# A nanobody against a Mesorhizobium amino acid racemase

How does a binder grip a surface where small, nonpolar alanines and a methionine lie among long charged side chains? Covering the nonpolar parts means displacing water from polar neighbours, which then need new partners. That is the problem at this mostly helical site on an amino acid racemase from an unclassified Mesorhizobium. All structures and binding changes here are computed predictions, not observations.

Target sequence: MEAARGLEAAGAHGLVICTNTMHKLADDVQAAVSIPLIHIADATAHAVVEAGVKRPALLATRFTMEQDFYKGRLADKYGLQPVVPNQAGRDMVHRVIYDELCQGVVEDRSKAAYIAEVGRMRRDEKVDSVIMGCTEITMLIGQGDFDIPVFDTTRIHAEAAIEFALS

Starting nanobody: QVQLQESGGGLVQAGGSLRLSCAASGSISSDYYPGWYRQAPGKQREFVAISYSGYTYYAGSVKGRFTISRDNAKNTVYLQMNSLEPEDTAVYYCNVWDSSRDYWGQGTQVTVSA

Backbone model:
């Protein structure tokens, strides 16, 4: 809260929270300042809606996938149906981020596991798109790996912040 | 802990077939990502095939020729390799992966003669 108020006092016209996990505090941060907070879930939801899909697979840290602040916002505010992997899939996705991608390690086995889990979710849970909810995931997979839309939340959030700053 | 043992490698002429087996000492249930990888001399290990909960995915170079399958009752993962080419010559490794660890076999040599 103190950092957000400091930026407002310095004349900032909008606030950006740079990680999906930190957006859990979004309501508290917005309540502390009078300038708009650019929430990564809102920017992502707009991209999903614009693409005409509604049931994205959410791949992110365990915290983001398992807590309701991100999924709940997409569902409650935008009517989307975000889907996370089952427990084993969430553990796999998280471990690859923490133990490999954050260390700069990109393994073909881990790429194959991500693709297989999305494939299962397409077949069994009818997902129609993919949200890459962690910057590091872009080191491993991208749009070229899927024939359904892939949303890079880091890129989408940065573009939304730039558009706000230019408006 | 899971221990893996590959078998079924050997020498075969181009156009031939081999079936690799990977026997696991522990359960390889639906929560695991069993797969096959290969390493040719002087090259990095590369992905061949993976299976998870009925979904399969293949490297482009083997798609349509190779088939991964599993027999949960025997705790075994298979790779059926058809229409083999000399470029398929490599040591083939079985891998089984869960949320905590991966497990690798020791490898089995496949040699495809022209």

Numbering runs sequentially along each chain, with no antibody scheme. Residues belong to the binder unless called the target's. Each round edits the baseline, the best design so far.

## The loops across the helical face

Round 1. Will Tyr33 to Asn with Tyr52 to Leu strengthen predicted binding?

Result: No, it becomes far weaker, with no reliable pose. In CDR1, Tyr33 lies against the target's Met92 and Ala113. In CDR2, Tyr52 hydrogen-bonds to the target's Asn86 and rests on its Arg120. The smaller replacements probably cover too little surface.

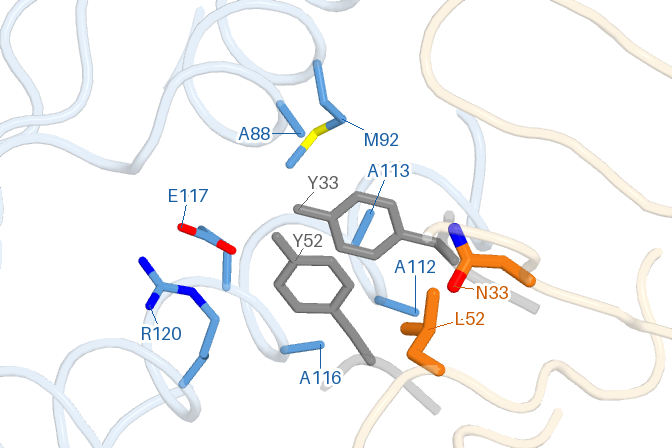
Tyr33 to Asn and Tyr52 to Leu near target Met92, Ala113 and Arg120, with old side chains gray, new ones orange and target residues blue. In every panel, a dashed line is a polar contact in that particular model; the description keeps to bonds found in a majority of the models.

Round 2. Is the Asp102 to Gly variant predicted to bind less well than the baseline?

Result: Yes, far less well, and its placement is uncertain. Asp102, in CDR3, forms a salt bridge with the target's Arg109. Glycine offers no charge and loosens the backbone, so this lone edit probably removes an anchor.

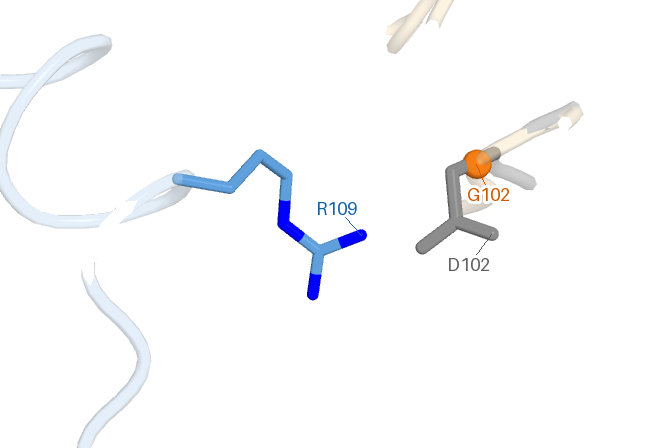
Asp102 to Gly, laid onto the baseline's pose, beside target Arg109.

Round 3. Does modelled binding improve with Tyr33 to Leu and Tyr52 to Phe?

Result: No, it declines sharply, and no convincing complex emerges. Leucine lacks a flat ring to lay on the target's Met92, while phenylalanine lacks the hydroxyl for its Asn86. Either loss could matter.

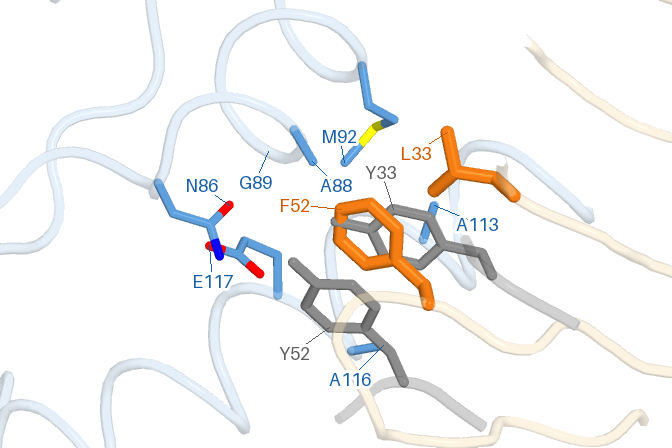
Tyr33 to Leu and Tyr52 to Phe near target Asn86, Met92 and Ala113.

Round 4. Will Tyr55 to Thr with Trp97 to Leu give a stronger predicted grip?

Result: No, a much weaker one, without a dependable pose. Tyr55, in CDR2, covers the target's Ala116 and Gly119. Trp97, in CDR3, meets its Met92, Arg109 and Ala113. Shrinking both may leave gaps in both patches.

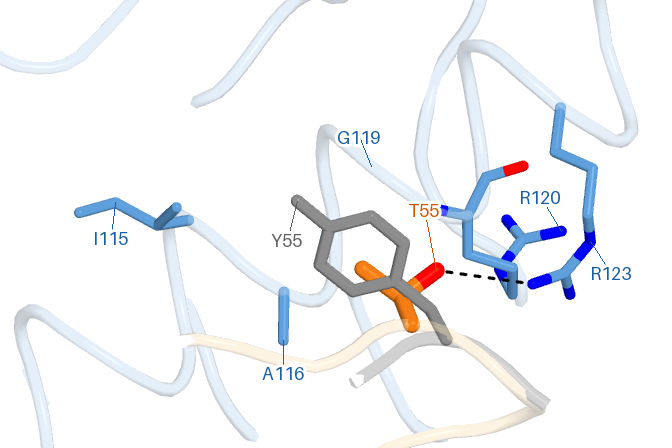
Tyr55 to Thr near target Ala116, Gly119 and Arg120.

Round 5. Do Tyr55 to Lys and Tyr57 to Phe weaken computed binding?

Result: Yes, greatly, and the binder cannot be placed with confidence. Lysine brings positive charge near the target's Arg120 and Arg123, which may repel it. Tyr57, the CDR2 contact with the target's Ile115, also loses its hydroxyl.

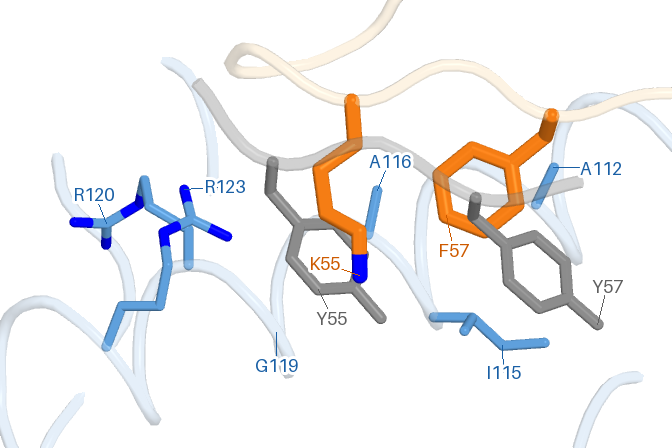
Tyr55 to Lys and Tyr57 to Phe near target Ile115, Arg120 and Arg123.

Round 6. Is predicted binding improved by Ile50 to Gly and Ser100 to Pro?

Result: No, it falls steeply, leaving the pose unresolved. Ile50, in CDR2, sits on the target's Ala112 and Ala113, where glycine would leave a hollow. Ser100 only grazes the target's Arg95, but proline could distort CDR3.

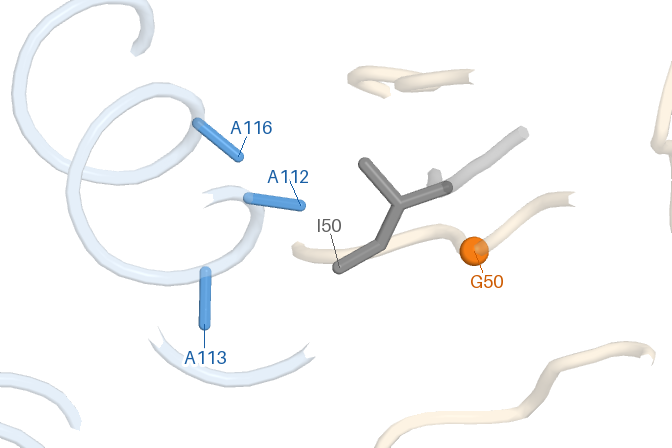
Ile50 to Gly over target Ala112, Ala113 and Ala116.

## CDR3 and the helix carrying the target's Met92

Round 7. Will Trp97 to Phe let the modelled binder engage more strongly?

Result: Yes, far more strongly, and this becomes the baseline. Phenylalanine keeps the contacts with the target's Met92, Arg109 and Ala113 and adds its Val96. In the framework, Tyr37 now reaches the target's Asp108, and Arg45 forms salt bridges with its Glu107 and Asp108. The smaller ring seems to let the whole binder seat better.

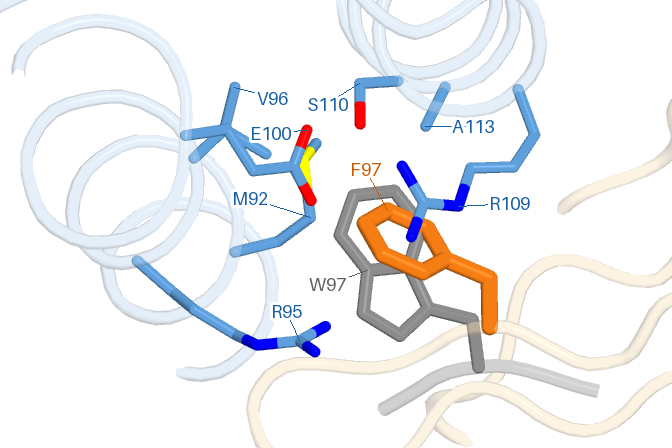
Trp97 to Phe among target Met92, Val96, Arg109 and Ala113.

Round 8. With Asp98 to Ser and Ser99 to Ala, is the binder expected to bind less well?

Result: No, it is predicted to bind better, and both edits carry forward. Before and after, both positions hydrogen-bond through their backbone to the target's Arg95, and position 99 touches its Asp91. These unchanged contacts do not explain the gain, though removing a negative charge near that aspartate might help.

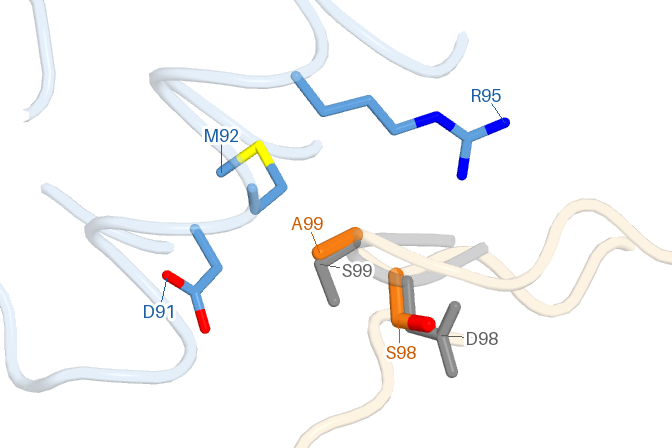
Asp98 to Ser and Ser99 to Ala beside target Asp91, Met92 and Arg95.

Round 9. Does computed binding improve with Ser98 to Arg and Ala99 to Ser?

Result: No, it drops heavily, with no trustworthy pose. Earlier baselines accommodate Ser99, so suspicion falls on Arg98, a bulky cation where the backbone has been meeting the target's Arg95.

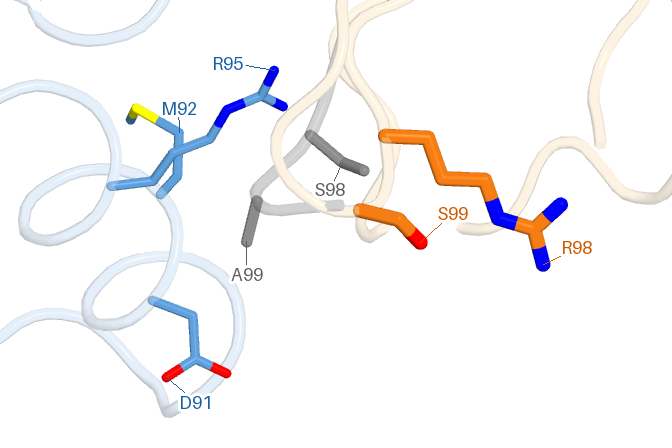
Ser98 to Arg and Ala99 to Ser, laid onto the baseline's pose, near target Asp91 and Arg95.

## The target's alanine patch and its borders

Round 10. Will Tyr33 to Met with Ile50 to Met tighten predicted binding?

Result: No, it is much weaker. In this baseline Tyr33 also touches and hydrogen-bonds to the target's Glu117, and Ile50 reaches its Ala116. The methionines lose these contacts, although Tyr52 picks up a bond to that glutamate. Flexible chains may fit this shallow surface less well than a ring and a branched side chain.

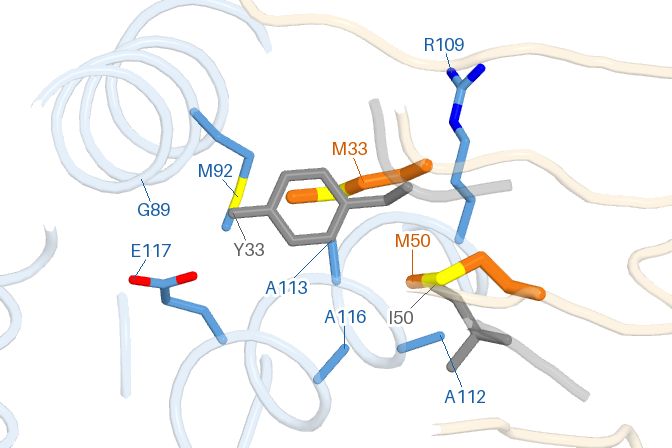
Tyr33 to Met and Ile50 to Met near target Met92, Ala113, Ala116 and Glu117.

Round 11. Do Tyr57 to Phe and Ala99 to Gly reduce expected binding?

Result: Yes, by a wide margin. Phe57 spreads from the target's Ile115 onto its Ala112 and Ala116, but Gly99 only brushes the target's Asp91 and loses the backbone bond to its Arg95. Arg45 also loses the target's Glu107. A more flexible CDR3 may unsettle the fit.

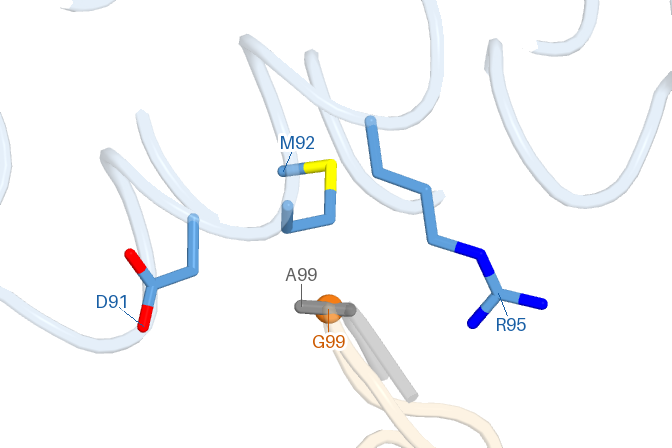
Ala99 to Gly beside target Asp91, Met92 and Arg95.

Round 12. Is modelled binding improved by Ser53 to Pro and Asp102 to Tyr?

Result: No, it declines severely, and no pose is secure. Ser53, in CDR2, touches the target's Arg120 and makes a backbone hydrogen bond to its Arg123, which proline could disturb. Tyr102 cannot form the salt bridge to the target's Arg109, echoing round 2.

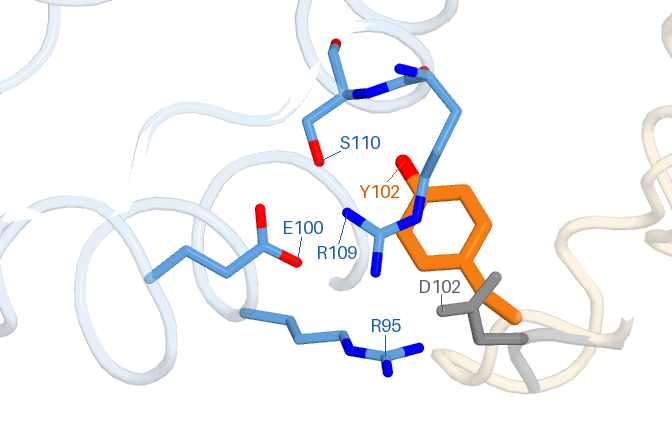
Asp102 to Tyr, laid onto the baseline's pose, near target Arg95, Glu100 and Arg109.

Round 13. Will Ile50 to Gln with Ala99 to Gly strengthen the predicted hold?

Result: No, it weakens greatly. Gln50 hydrogen-bonds to the backbone of the target's Arg109 and Ala113 but no longer covers its Ala116. Gly99 keeps its bond to the target's Arg95 yet leaves its Asp91, and Arg45 again loses the target's Glu107. New hydrogen bonds may not repay the cost of burying an amide against alanines.

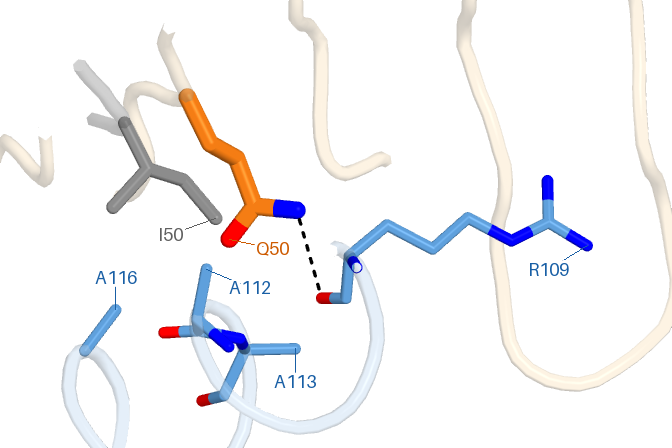
Ile50 to Gln near target Arg109, Ala112, Ala113 and Ala116.

## Around the target's Glu117 and Arg120

Round 14. Is a variant with Tyr33 to Phe and Ser53 to Gln predicted to bind less well?

Result: No, it binds better in the model and becomes the baseline. Phe33 gives up the hydrogen bond to the target's Glu117 but keeps its packing and adds the target's Ala116. Gln53 retains serine's contacts and extends to hydrogen-bond with the target's Asn86. Either edit, or both, could supply the gain.

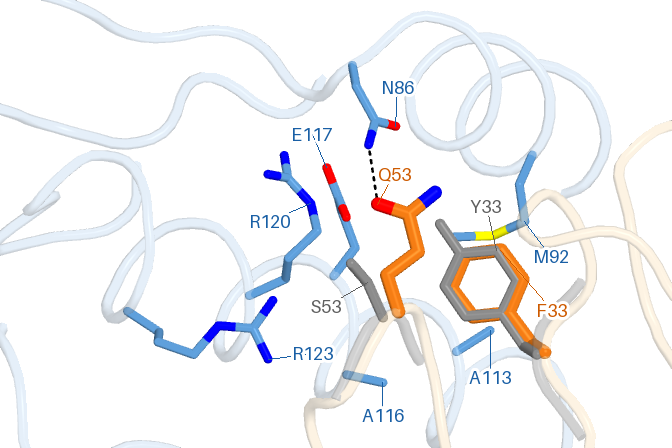
Tyr33 to Phe and Ser53 to Gln near target Asn86, Ala116, Glu117 and Arg120.

Round 15. Does predicted binding improve with Tyr52 to Phe and Tyr55 to Ser?

Result: No, it is about on a par, so the baseline stays. Phe52 trades its hydrogen bond to the target's Asn86 for packing on that residue and its Ala88. Ser55 hydrogen-bonds to the backbone of the target's Ala116 and Arg120, while Phe33 loses the target's Ala116 and Glu117. Gains and losses seem to cancel. In hindsight, this points toward Leu33 as the trouble in round 3.

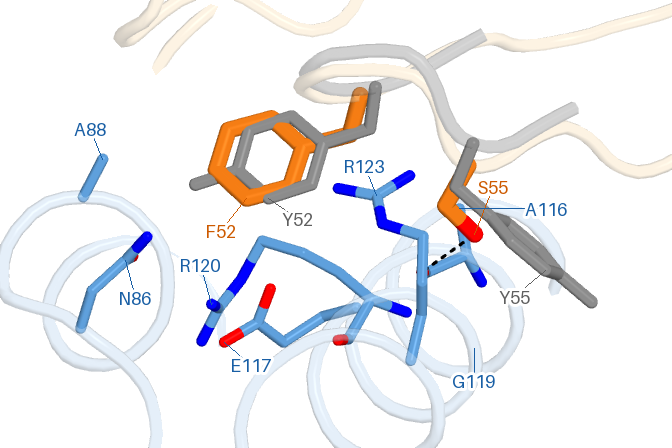
Tyr52 to Phe and Tyr55 to Ser near target Asn86, Ala88, Ala116 and Arg120.

Round 16. Will Phe33 to Met with Ser98 to Ile make computed binding stronger?

Result: No, far weaker. Met33 keeps only the target's Ala113, and Ile98 makes no lasting contact. The backbone bonds from positions 98, 99 and 101 to the target's Arg95 all disappear. The missing ring and a displaced CDR3 may both contribute.

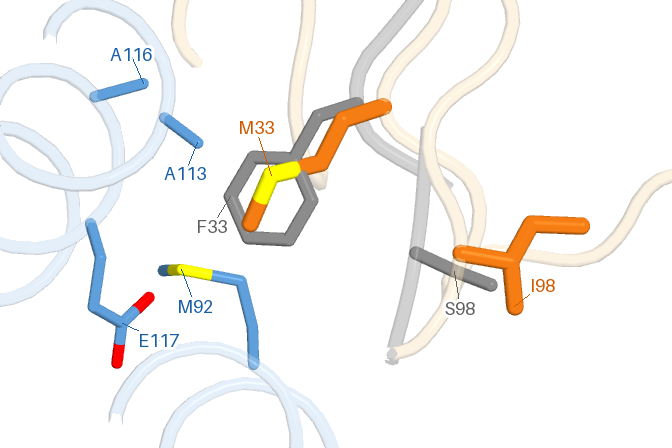
Phe33 to Met and Ser98 to Ile, with target Met92, Ala113, Ala116 and Glu117.

## What this target wants

The best design is that of round 14, carrying Tyr33 to Phe, Ser53 to Gln, Trp97 to Phe, Asp98 to Ser and Ser99 to Ala. It has a confidently modelled interface and is predicted to bind far better than the start.

Final nanobody: QVQLQESGGGLVQAGGSLRLSCAASGSISSDYFPGWYRQAPGKQREFVAISYQGYTYYAGSVKGRFTISRDNAKNTVYLQMNSLEPEDTAVYYCNVFSASRDYWGQGTQVTVSA

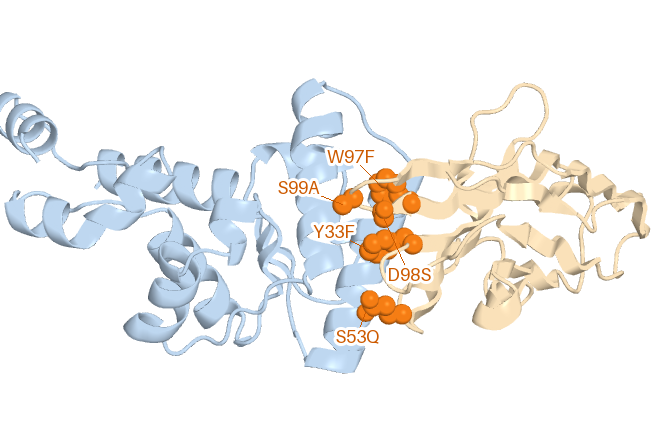
The final complex, with the target pale blue, the binder pale orange and side chains that differ from the start as orange spheres.

The predictions favor a nonpolar centre over the target's Met92 and alanines: an aromatic ring at 33, phenylalanine rather than tryptophan at 97, and isoleucine at 50. Around it, they favor Asp102 opposite the target's Arg109, and Arg45 opposite its Glu107 and Asp108. Small residues, Ser98 and Ala99, suit the backbone approach to the target's Arg95, and Gln53 can reach its Asn86. Positions 52 and 55 appear more forgiving, accepting phenylalanine and serine together.

The predictions argue against losing the charge at 102. Less firmly, because these edits come in pairs, they discourage nonaromatic residues at 33, replacing Ile50, bulk at 98, glycine at 99, and positive charge beside the target's arginines.